Mutating a minibinder against a DUF952 protein

The target was a DUF952 domain-containing protein from Plantibacter.

Target sequence: MTKILHVAIVDDWEASRPFGEYEVSTRAVPFVDAGFVHATTADGLPEVLDRVYGSLQLPLLLIVLDAEELQAAGAEVTWEPAPRVLAPLPTAGPAVIAELPLERDATGAWQVPAALAGLTMG

Starting binder sequence: GPAERLAAFQKKIVRKIPSIVLKLRSIARDLGLDNAEEIKNKALELGTKHANMVRAAKTGEEVRRAFEEFEAKAKEIDEALARN

Folding the sequences together gives this model.
């Protein structure tokens, strides 16, 4: 089971639930414009949080996805070397392993959630 | 067959709705408007209503009309946001 990670603005993810699909590539970039959803790995997550989301004050959510379940559902995953999902994300079902709230530390920097280690050590 | 073509058309059109909804919501959020939550909720309710209308449509013409109505109302929200 290959896990890949997507950082979502909580408001966007929750507003997507009635539609069943999440149509965002990354911060401020719709799926229709990019053609894919940006993802990362546990190793790549700190850089994404710092570089892309470091100045953002909105609540964030870490979406933990099963790459094999995404592909089984028709959402192609490519690696270059960071993962990209070539379809909108489902908001529920077996491809969505976890939705982990992101927290800031005392300096305001986004933390990698402690719960992630238990999910990626498999 | 005709039922399969309708279902494909419905799926294609439904997928366009959330993208528009999230765009309107992000503009309202980013402008920092006092009534941003009201506008964001209006956009979501509009999108949800029309996605359901598209899913319930029995003909391609019904799909097109539901989406055109959605686009017109979404444009009203977009124009209101642009004036701020």
């Amino acid at each position: 089971m290959t896990k890949i990670l997507h950082v979502a603005i909580v408001d966007d993810w929750e507003a997507s639930r009635p539609f069943g699909e999440y149509e965002v590539s990354t911060r401020a970039v719709p799926f229709v414009d990019a053609g894919f959803v940006h993802a990362t790995t546990a190793d790549g997550l700190p850089e994404v949080l710092d570089r892309v989301y470091g100045s953002l004050q909105l609540p964030l959510l870490l979406i933990v996805l099963d790459a094999e379940e995404l592909q089984a559902a028709g959402a192609e995953v490519t690696w270059e070397p960071a993962p990209r999902v070539l379809a909108p994300l489902p908001t529920a079902g077996p491809a969505v392993i976890a939705e982990l709230p992101l927290e800031r530390d005392a300096t305001g920097a986004w933390q990698v959630p402690a719960a992630l280690a238990g999910l990626t050590m498999g | 067959g005709p039922a399969e073509r309708l279902a494909a058309f419905q799926k294609k059109i439904v997928r366009k709705i959330p993208s528009i909804v999230l765009k309107l919501r992000s503009i309202a959020r980013d402008l920092g408007l006092d009534n941003a939550e009201e506008i964001k909720n209006k956009a979501l309710e509009l999108g949800t209503k029309h996605a359901n209308m598209v899913r319930a449509a029995k003909t391609g013409e019904e799909v097109r009309r539901a989406f055109e109505e959605f686009e017109a109302k979404a444009k009203e929200i977009d124009e209101a946001l642009a004036r701020n």

All structures, and all gains, losses and neutral effects described here, were estimated by computation rather than measured.

Mutant 1 changed the binder by Arg29Lys, Lys40Arg and Thr48Trp. Arg29, on helix 1, had formed a salt bridge with target Asp12 and touched target Leu58. On helix 2, Lys40 had paired with target Asp11, while Thr48 grazed target Pro18 and Phe19. The mutant ranked far worse than the starting design, which remained the baseline. No reliable binding arrangement emerged. Tryptophan may have crowded the two target rings, but its effect could not be separated from the other mutations.

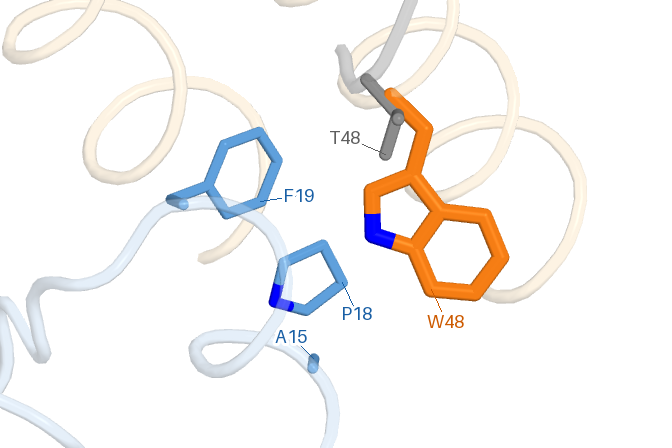
Thr48Trp is shown with the old side chain gray, the new one orange, and target Ala15, Pro18 and Phe19 blue. Throughout, dashed lines are the polar contacts of just the one model drawn; the text goes by what most predictions agree on, which may be fewer bonds.

Mutant 2 carried Arg29Ala and Arg55Trp. Arg29 had contacted target Asp12 and Leu58, and Arg55, on helix 2, had hydrogen bonded to the backbone of target Phe19. The modelled interaction got weaker. Neither replacement held a lasting contact, suggesting that the arginines' reach and polar tips were useful.

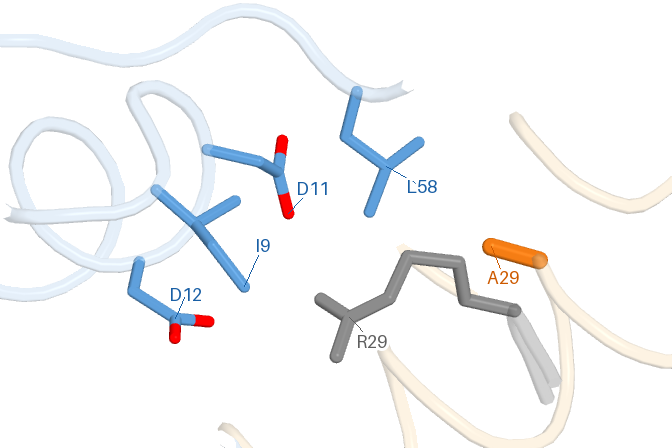
Arg29Ala is shown with target Ile9, Asp11, Asp12 and Leu58.

Mutant 3 combined Lys40Met, Thr48Val and Arg65Glu. Lys40 had paired with target Asp11, Thr48 had brushed target Pro18 and Phe19, and Arg65, on helix 3, had no regular partner on the target. This design ranked better and became the baseline, carrying all three mutations forward. Val48 settled against both target rings, Met40 only grazed target Asp11, and Glu65 stayed out of contact. Exchanging threonine's hydroxyl for a methyl plausibly suited the nonpolar patch without adding much bulk, although no mutation was tested alone.

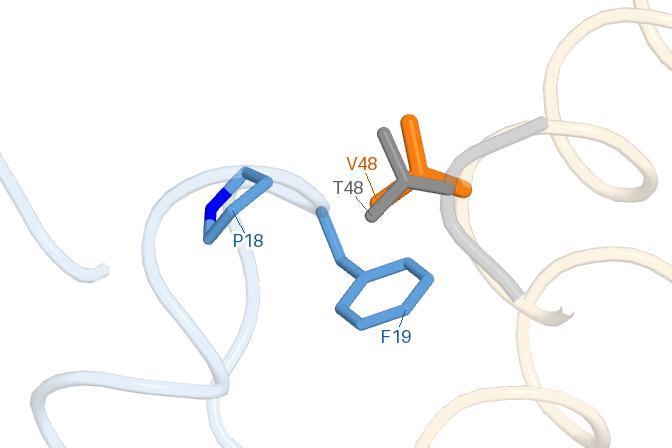
Thr48Val is shown beside target Pro18 and Phe19.

Mutant 4 introduced Leu22Lys, Arg25Phe and Ala51Met. Leu22 had rested on target Asp12, Arg25 had paired with target Asp11 and touched target Ala15, and Ala51 had lain against target Phe19. The predicted effect was strongly negative, and the binder could not be placed with confidence. Phenylalanine's inability to form a salt bridge was one possible cause, alongside the new charge at binder position 22 and the extra bulk at 51.

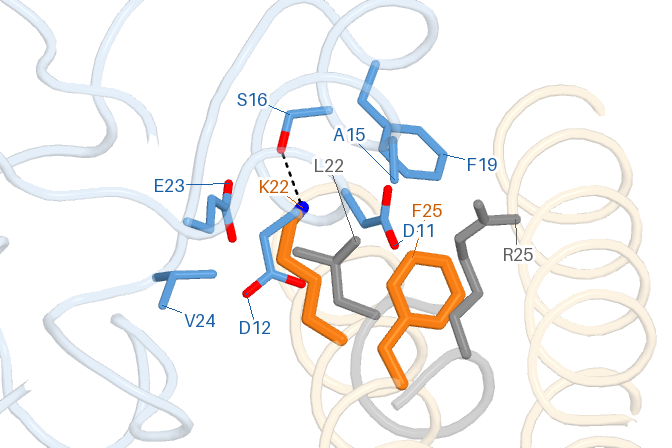
Leu22Lys and Arg25Phe appear with target Asp11, Asp12, Ala15 and Glu23.

Mutant 5 made Asp30Glu on helix 1 and Glu69Arg on helix 3, where neither original residue had consistently touched the target. The ranking was essentially unchanged, and the baseline was kept. The replacements also stayed out of contact, which probably explained why even a charge reversal was tolerated.

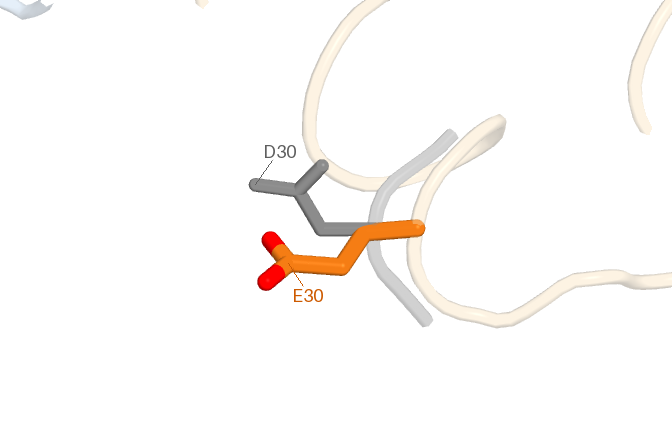
Asp30Glu is shown with no target residue near enough to draw.

Mutant 6 contained Arg25Tyr, Met40Val and Val48Tyr. Arg25 had formed a salt bridge with target Asp11, Met40 had brushed that same residue, and Val48 had sat against target Pro18 and Phe19. It was expected to be a much weaker binder. With no dependable complex to inspect, the likeliest explanations were the missing positive charge and an aromatic ring too large for valine's space.

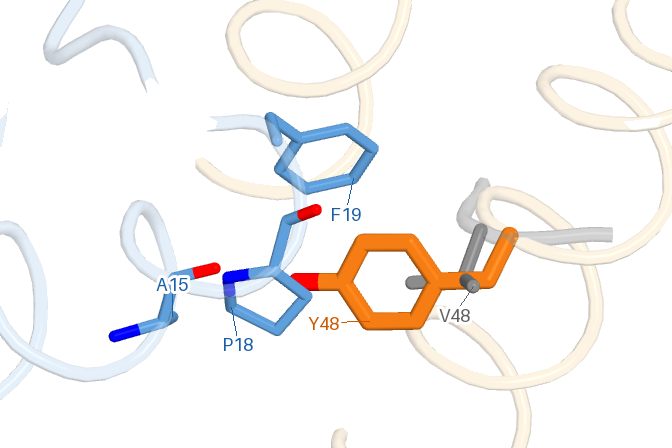
Val48Tyr is laid onto the baseline pose beside target Ala15, Pro18 and Phe19.

Mutant 7 paired Leu22Arg with Met40Arg. Leu22 had leaned on target Asp12, and Met40 had scarcely reached target Asp11. It ranked worse. Arg22 touched target Asp12 and Val24 and formed a salt bridge with target Glu23. Arg40 paired with target Asp11, while binder Arg29 lost the bridge it made to that residue in the baseline. The arginines may have competed for one carboxylate, so extra positive charge was not automatically helpful on this acidic surface.

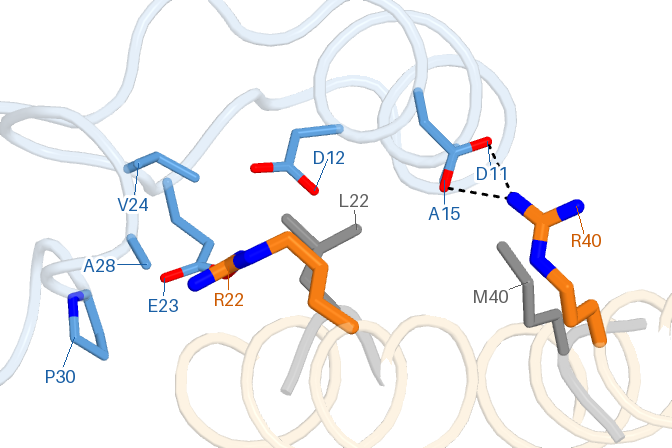
Leu22Arg and Met40Arg appear with target Asp11, Asp12, Glu23 and Val24.

In mutant 8, the mutations were Val21Ala and Leu44Lys. Val21 had lightly touched target Phe19, and Leu44 had covered target Ala15 and Phe19. The modelled interaction became far weaker, leaving no trustworthy binding geometry. Shortening one hydrophobic side chain and giving the other a charge probably spoiled the nonpolar surroundings of the target's phenyl ring.

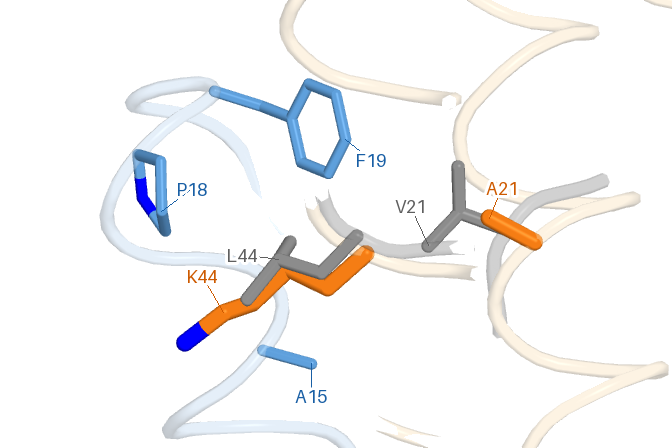
Leu44Lys and Val21Ala are shown with target Ala15, Pro18 and Phe19.

Mutant 9 carried Arg15Phe and Ile17Val, both on helix 1. Arg15 had formed a salt bridge with target Glu21 and touched target Pro88, while Ile17 had rested on target Phe19. The predicted effect was negative. Phe15 lay against target Glu23 and Pro88, and Val17 only skimmed target Phe19. The aromatic contacts apparently did not make up for the lost ion pair and reduced packing.

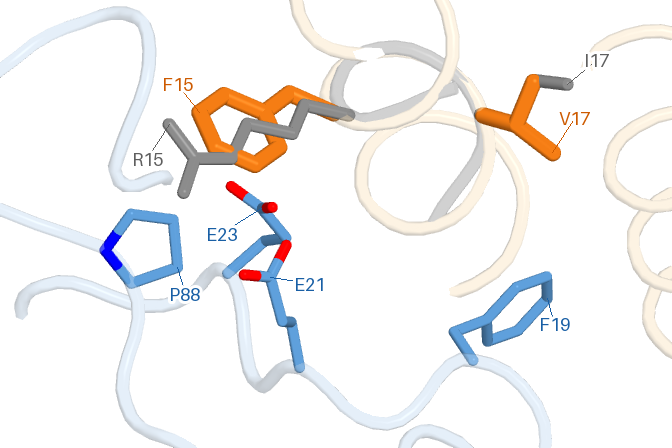
Arg15Phe and Ile17Val appear with target Phe19, Glu21, Glu23 and Pro88.

Mutant 10 introduced Pro18Ala and Leu22Met. Binder Pro18 had contacted target Phe19 and Glu23, and Leu22 had contacted target Asp12. The modelled interaction got stronger, and both mutations joined the baseline. Ala18 kept proline's partners, while Met22 spanned target Asp12, Glu23 and Val24. Binder Val21 closed onto target Phe19, and binder Lys23 gained packing with target Pro30 and a salt bridge with target Asp33. Meanwhile, binder Ile17, Arg25 and Arg29 lost their packing against target Phe19, Ala15 and Leu58, respectively. Removing a helical proline and adding a flexible methionine may together have let helix 1 seat more favorably.

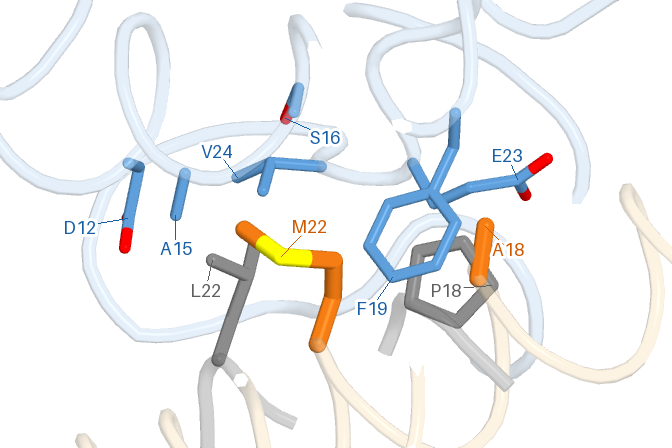
Leu22Met and Pro18Ala appear with target Asp12, Phe19, Glu23 and Val24.

Mutant 11 combined Arg15Gln, Val21Tyr and Asp30Glu. Arg15 had engaged target Glu21 and Pro88, Val21 had pressed on target Phe19, and Asp30 had grazed target Ala28. It ranked far below the baseline. Gln15 held target Glu21 through a hydrogen bond and packing, Tyr21 met target Ala15 and Phe19, and Glu30 had no stable contact. Binder Arg25 and Arg29 both lost salt bridges to target Asp11, although Arg25 found its backbone, and binder Leu44 left target Ala15. Tyrosine may have displaced its neighbors while glutamine removed a charge pair.

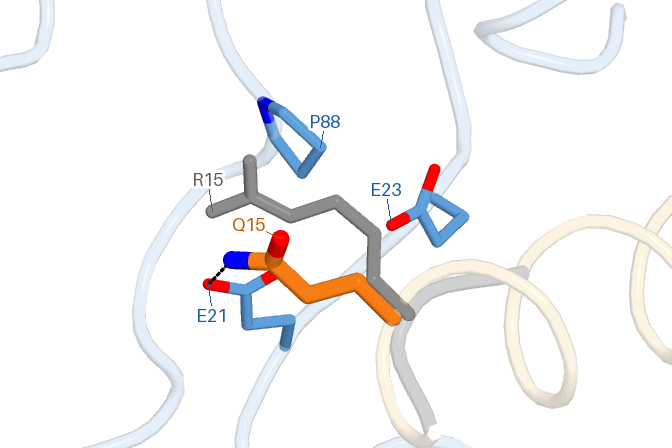
Arg15Gln is shown with target Glu21, Glu23 and Pro88.

Mutant 12 made Ala18Val, Arg25His and Val48Leu. Ala18 had touched target Phe19 and Glu23, Arg25 had paired with target Asp11, and Val48 had rested on target Pro18. A much weaker binder was expected. Val18 kept the same partners, Leu48 added target Phe19, and His25 touched and hydrogen bonded to target Asp11 without a salt bridge. New packing appeared at target Val32 and Leu58, but binder Val21, Met22 and Arg55 lost contacts with target Phe19, Glu23 and the Pro18 backbone, respectively. Short, mostly neutral histidine was probably a poor substitute, and the larger hydrophobic residues may have shifted the fit.

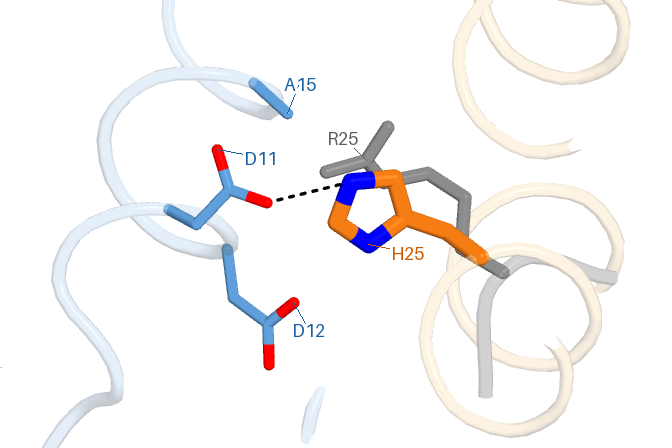
Arg25His is shown with target Asp11, Asp12 and Ala15.

Mutant 13 contained Arg15Leu and Arg55His. Arg15 had contacted target Glu21 and Pro88, and Arg55 had hydrogen bonded to the backbone of target Pro18 and Phe19. The predicted effect was large and negative. Leu15 merely lay against target Glu21, His55 made no persistent contact, and binder Val21 came away from target Phe19. The pattern suggested that both arginines served as polar anchors, which leucine lacked the charge and histidine the length to replace.

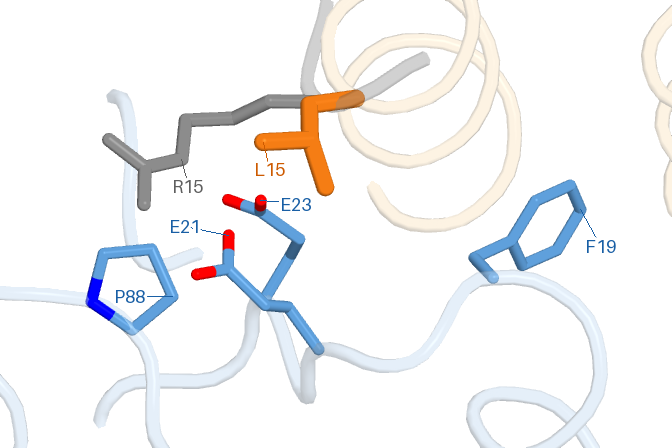
Arg15Leu appears with target Phe19, Glu21, Glu23 and Pro88.

Mutant 14 carried Lys11Ile, Val14Ala and Ala51Met. Lys11 had no regular target partner, Val14 had brushed target Phe19, and Ala51 had sat against that residue. It ranked much worse. Ile11 and Ala14 made no lasting contacts, and Met51 still touched target Phe19. Binder Ser19 gained contacts with target Glu23 and Val32, and binder Arg29 with target Leu58, but binder Arg55 lost its hydrogen bond to target Pro18. These changes did not readily explain so large a drop, though methionine may have crowded a site suited to alanine.

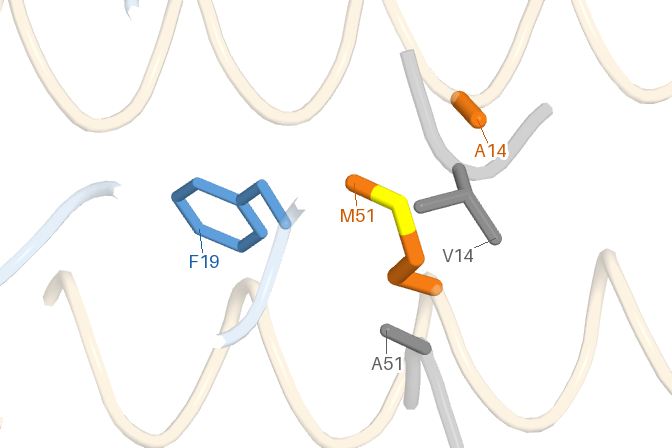
Ala51Met and Val14Ala are shown with target Phe19.

In mutant 15, the mutations were Ala18Gln, Lys23Arg and Glu69Arg. Ala18 had met target Phe19 and Glu23, Lys23 had engaged target Pro30 and Asp33, and Glu69 had been out of contact. The modelled interaction weakened. Gln18 added a hydrogen bond to the backbone of target Glu21, but neither new arginine held the target. Despite extra packing by binder Arg15 and Arg25, Val21 lost target Phe19 and Met22 lost target Glu23 and Val24. Several contacts gained in mutant 10 were thus undone, possibly because glutamine needed more room.

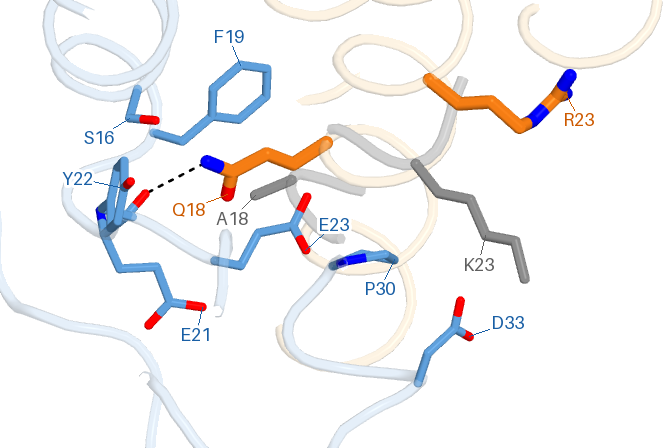
Ala18Gln and Lys23Arg appear with target Phe19, Glu21, Glu23, Pro30 and Asp33.

Mutant 16 introduced Ser19His, Val21Lys and Leu44Phe. Ser19 had skimmed target Glu23 and Val32, Val21 had touched target Phe19, and Leu44 had covered target Ala15 and Phe19. This was expected to be a far weaker binder, and no convincing complex was obtained. A charge beside the target's phenyl ring, two bulkier side chains, or both could have disrupted the fit.

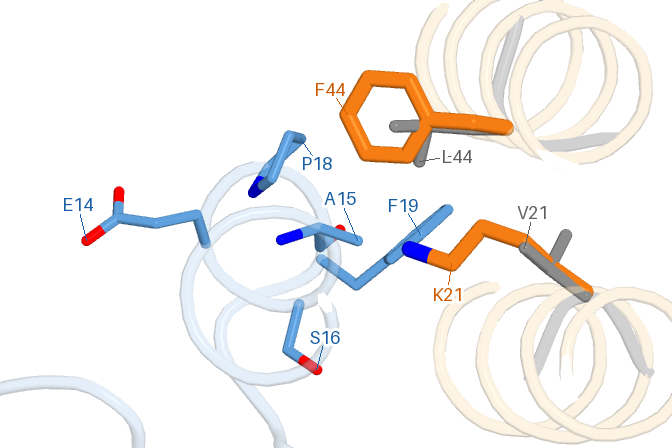
Leu44Phe and Val21Lys are laid onto the baseline pose near target Ala15, Pro18 and Phe19.

Mutant 17 combined Arg15Lys, Gly47Asn and Arg55His. Arg15 had engaged target Glu21 and Pro88, Gly47 had just reached target Phe19, and Arg55 had held the backbone of target Pro18 and Phe19. The ranking was far worse, and the binder's placement was uncertain. Lysine preserved the charge, so the cause might have been its different geometry, crowding by asparagine, or histidine's shorter reach.

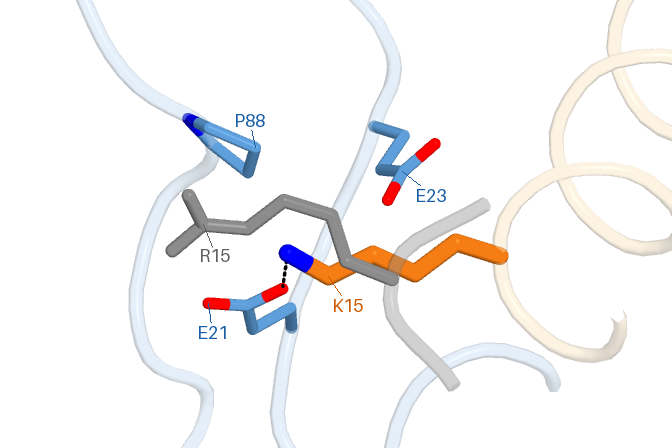
Arg15Lys is shown beside target Glu21, Glu23 and Pro88.

Mutant 18 made Val14Leu, Arg15Met and Ala18Tyr. Val14 had grazed target Phe19, Arg15 had contacted target Glu21 and Pro88, and Ala18 had lain against target Phe19 and Glu23. The predicted effect was sharply negative. Leu14 and Met15 made only glancing contacts. Tyr18 kept alanine's partners and hydrogen bonded to target Ser16 and the backbone of target Glu23. Binder Ile17 and Arg25 regained packing, but Val21 and Met22 lost the same contacts as in mutant 15. Bulk at binder position 18 again seemed to unseat the helix, this time with a salt bridge also missing.

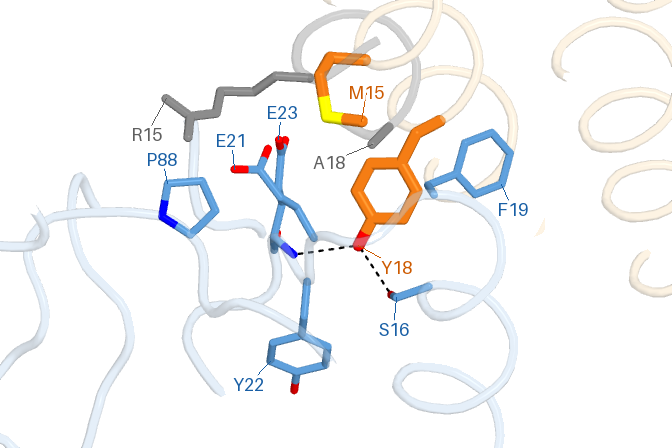
Ala18Tyr and Arg15Met appear with target Ser16, Phe19, Glu21, Glu23 and Pro88.

Mutant 19 carried Ala18Ile, Met22Ala and Arg55Val. Ala18 had touched target Phe19 and Glu23, Met22 had spanned target Asp12, Glu23 and Val24, and Arg55 had bonded to the backbone of target Pro18 and Phe19. The modelled interaction got much weaker, with no well-defined pose. Isoleucine's bulk, alanine's short reach and valine's lack of a side-chain hydrogen bond donor may all have contributed.

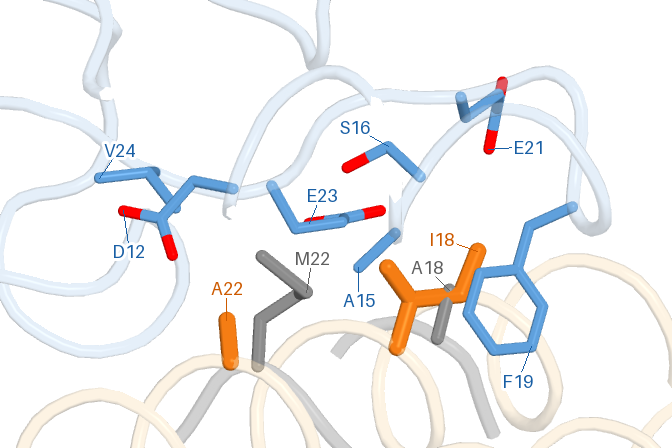
Met22Ala and Ala18Ile are shown with target Asp12, Phe19, Glu23 and Val24.

The best design overall was mutant 10, which carried Pro18Ala, Leu22Met, Lys40Met, Thr48Val and Arg65Glu. It ranked far better than the start, and its interface was predicted with confidence.

Final binder sequence: GPAERLAAFQKKIVRKIASIVMKLRSIARDLGLDNAEEIMNKALELGVKHANMVRAAKTGEEVREAFEEFEAKAKEIDEALARN

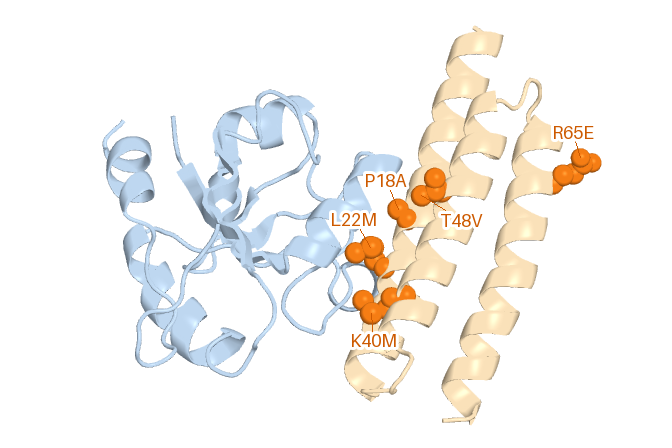
The final complex is shown with the target pale blue, the binder pale orange, and side chains that differ from the start as orange spheres.

Because the mutations came in groups, preferences at single positions remained inferences. The predictions favored a snug nonpolar pocket around target Ala15, Pro18 and Phe19, built from binder Ala18, Val21, Leu44, Val48 and Ala51. Alanine suited positions 18 and 51, and modest aliphatic side chains suited the others. Beside this pocket, a flexible methionine at binder position 22 reached target Asp12, Glu23 and Val24.

Around that center, the predictions favored long, positive side chains with specific partners: binder Arg15 with target Glu21, Lys23 with target Asp33, Arg25 with target Asp11, Arg29 with target Asp11 and Asp12, and Arg55 with the backbone of target Pro18 and Phe19. A salt bridge from binder position 40 appeared dispensable, and positions 30, 65 and 69 tolerated the changes tried. The predictions argued against replacing the anchoring arginines, putting charge or extra bulk into the pocket, and adding new polar contacts at the expense of those already in place.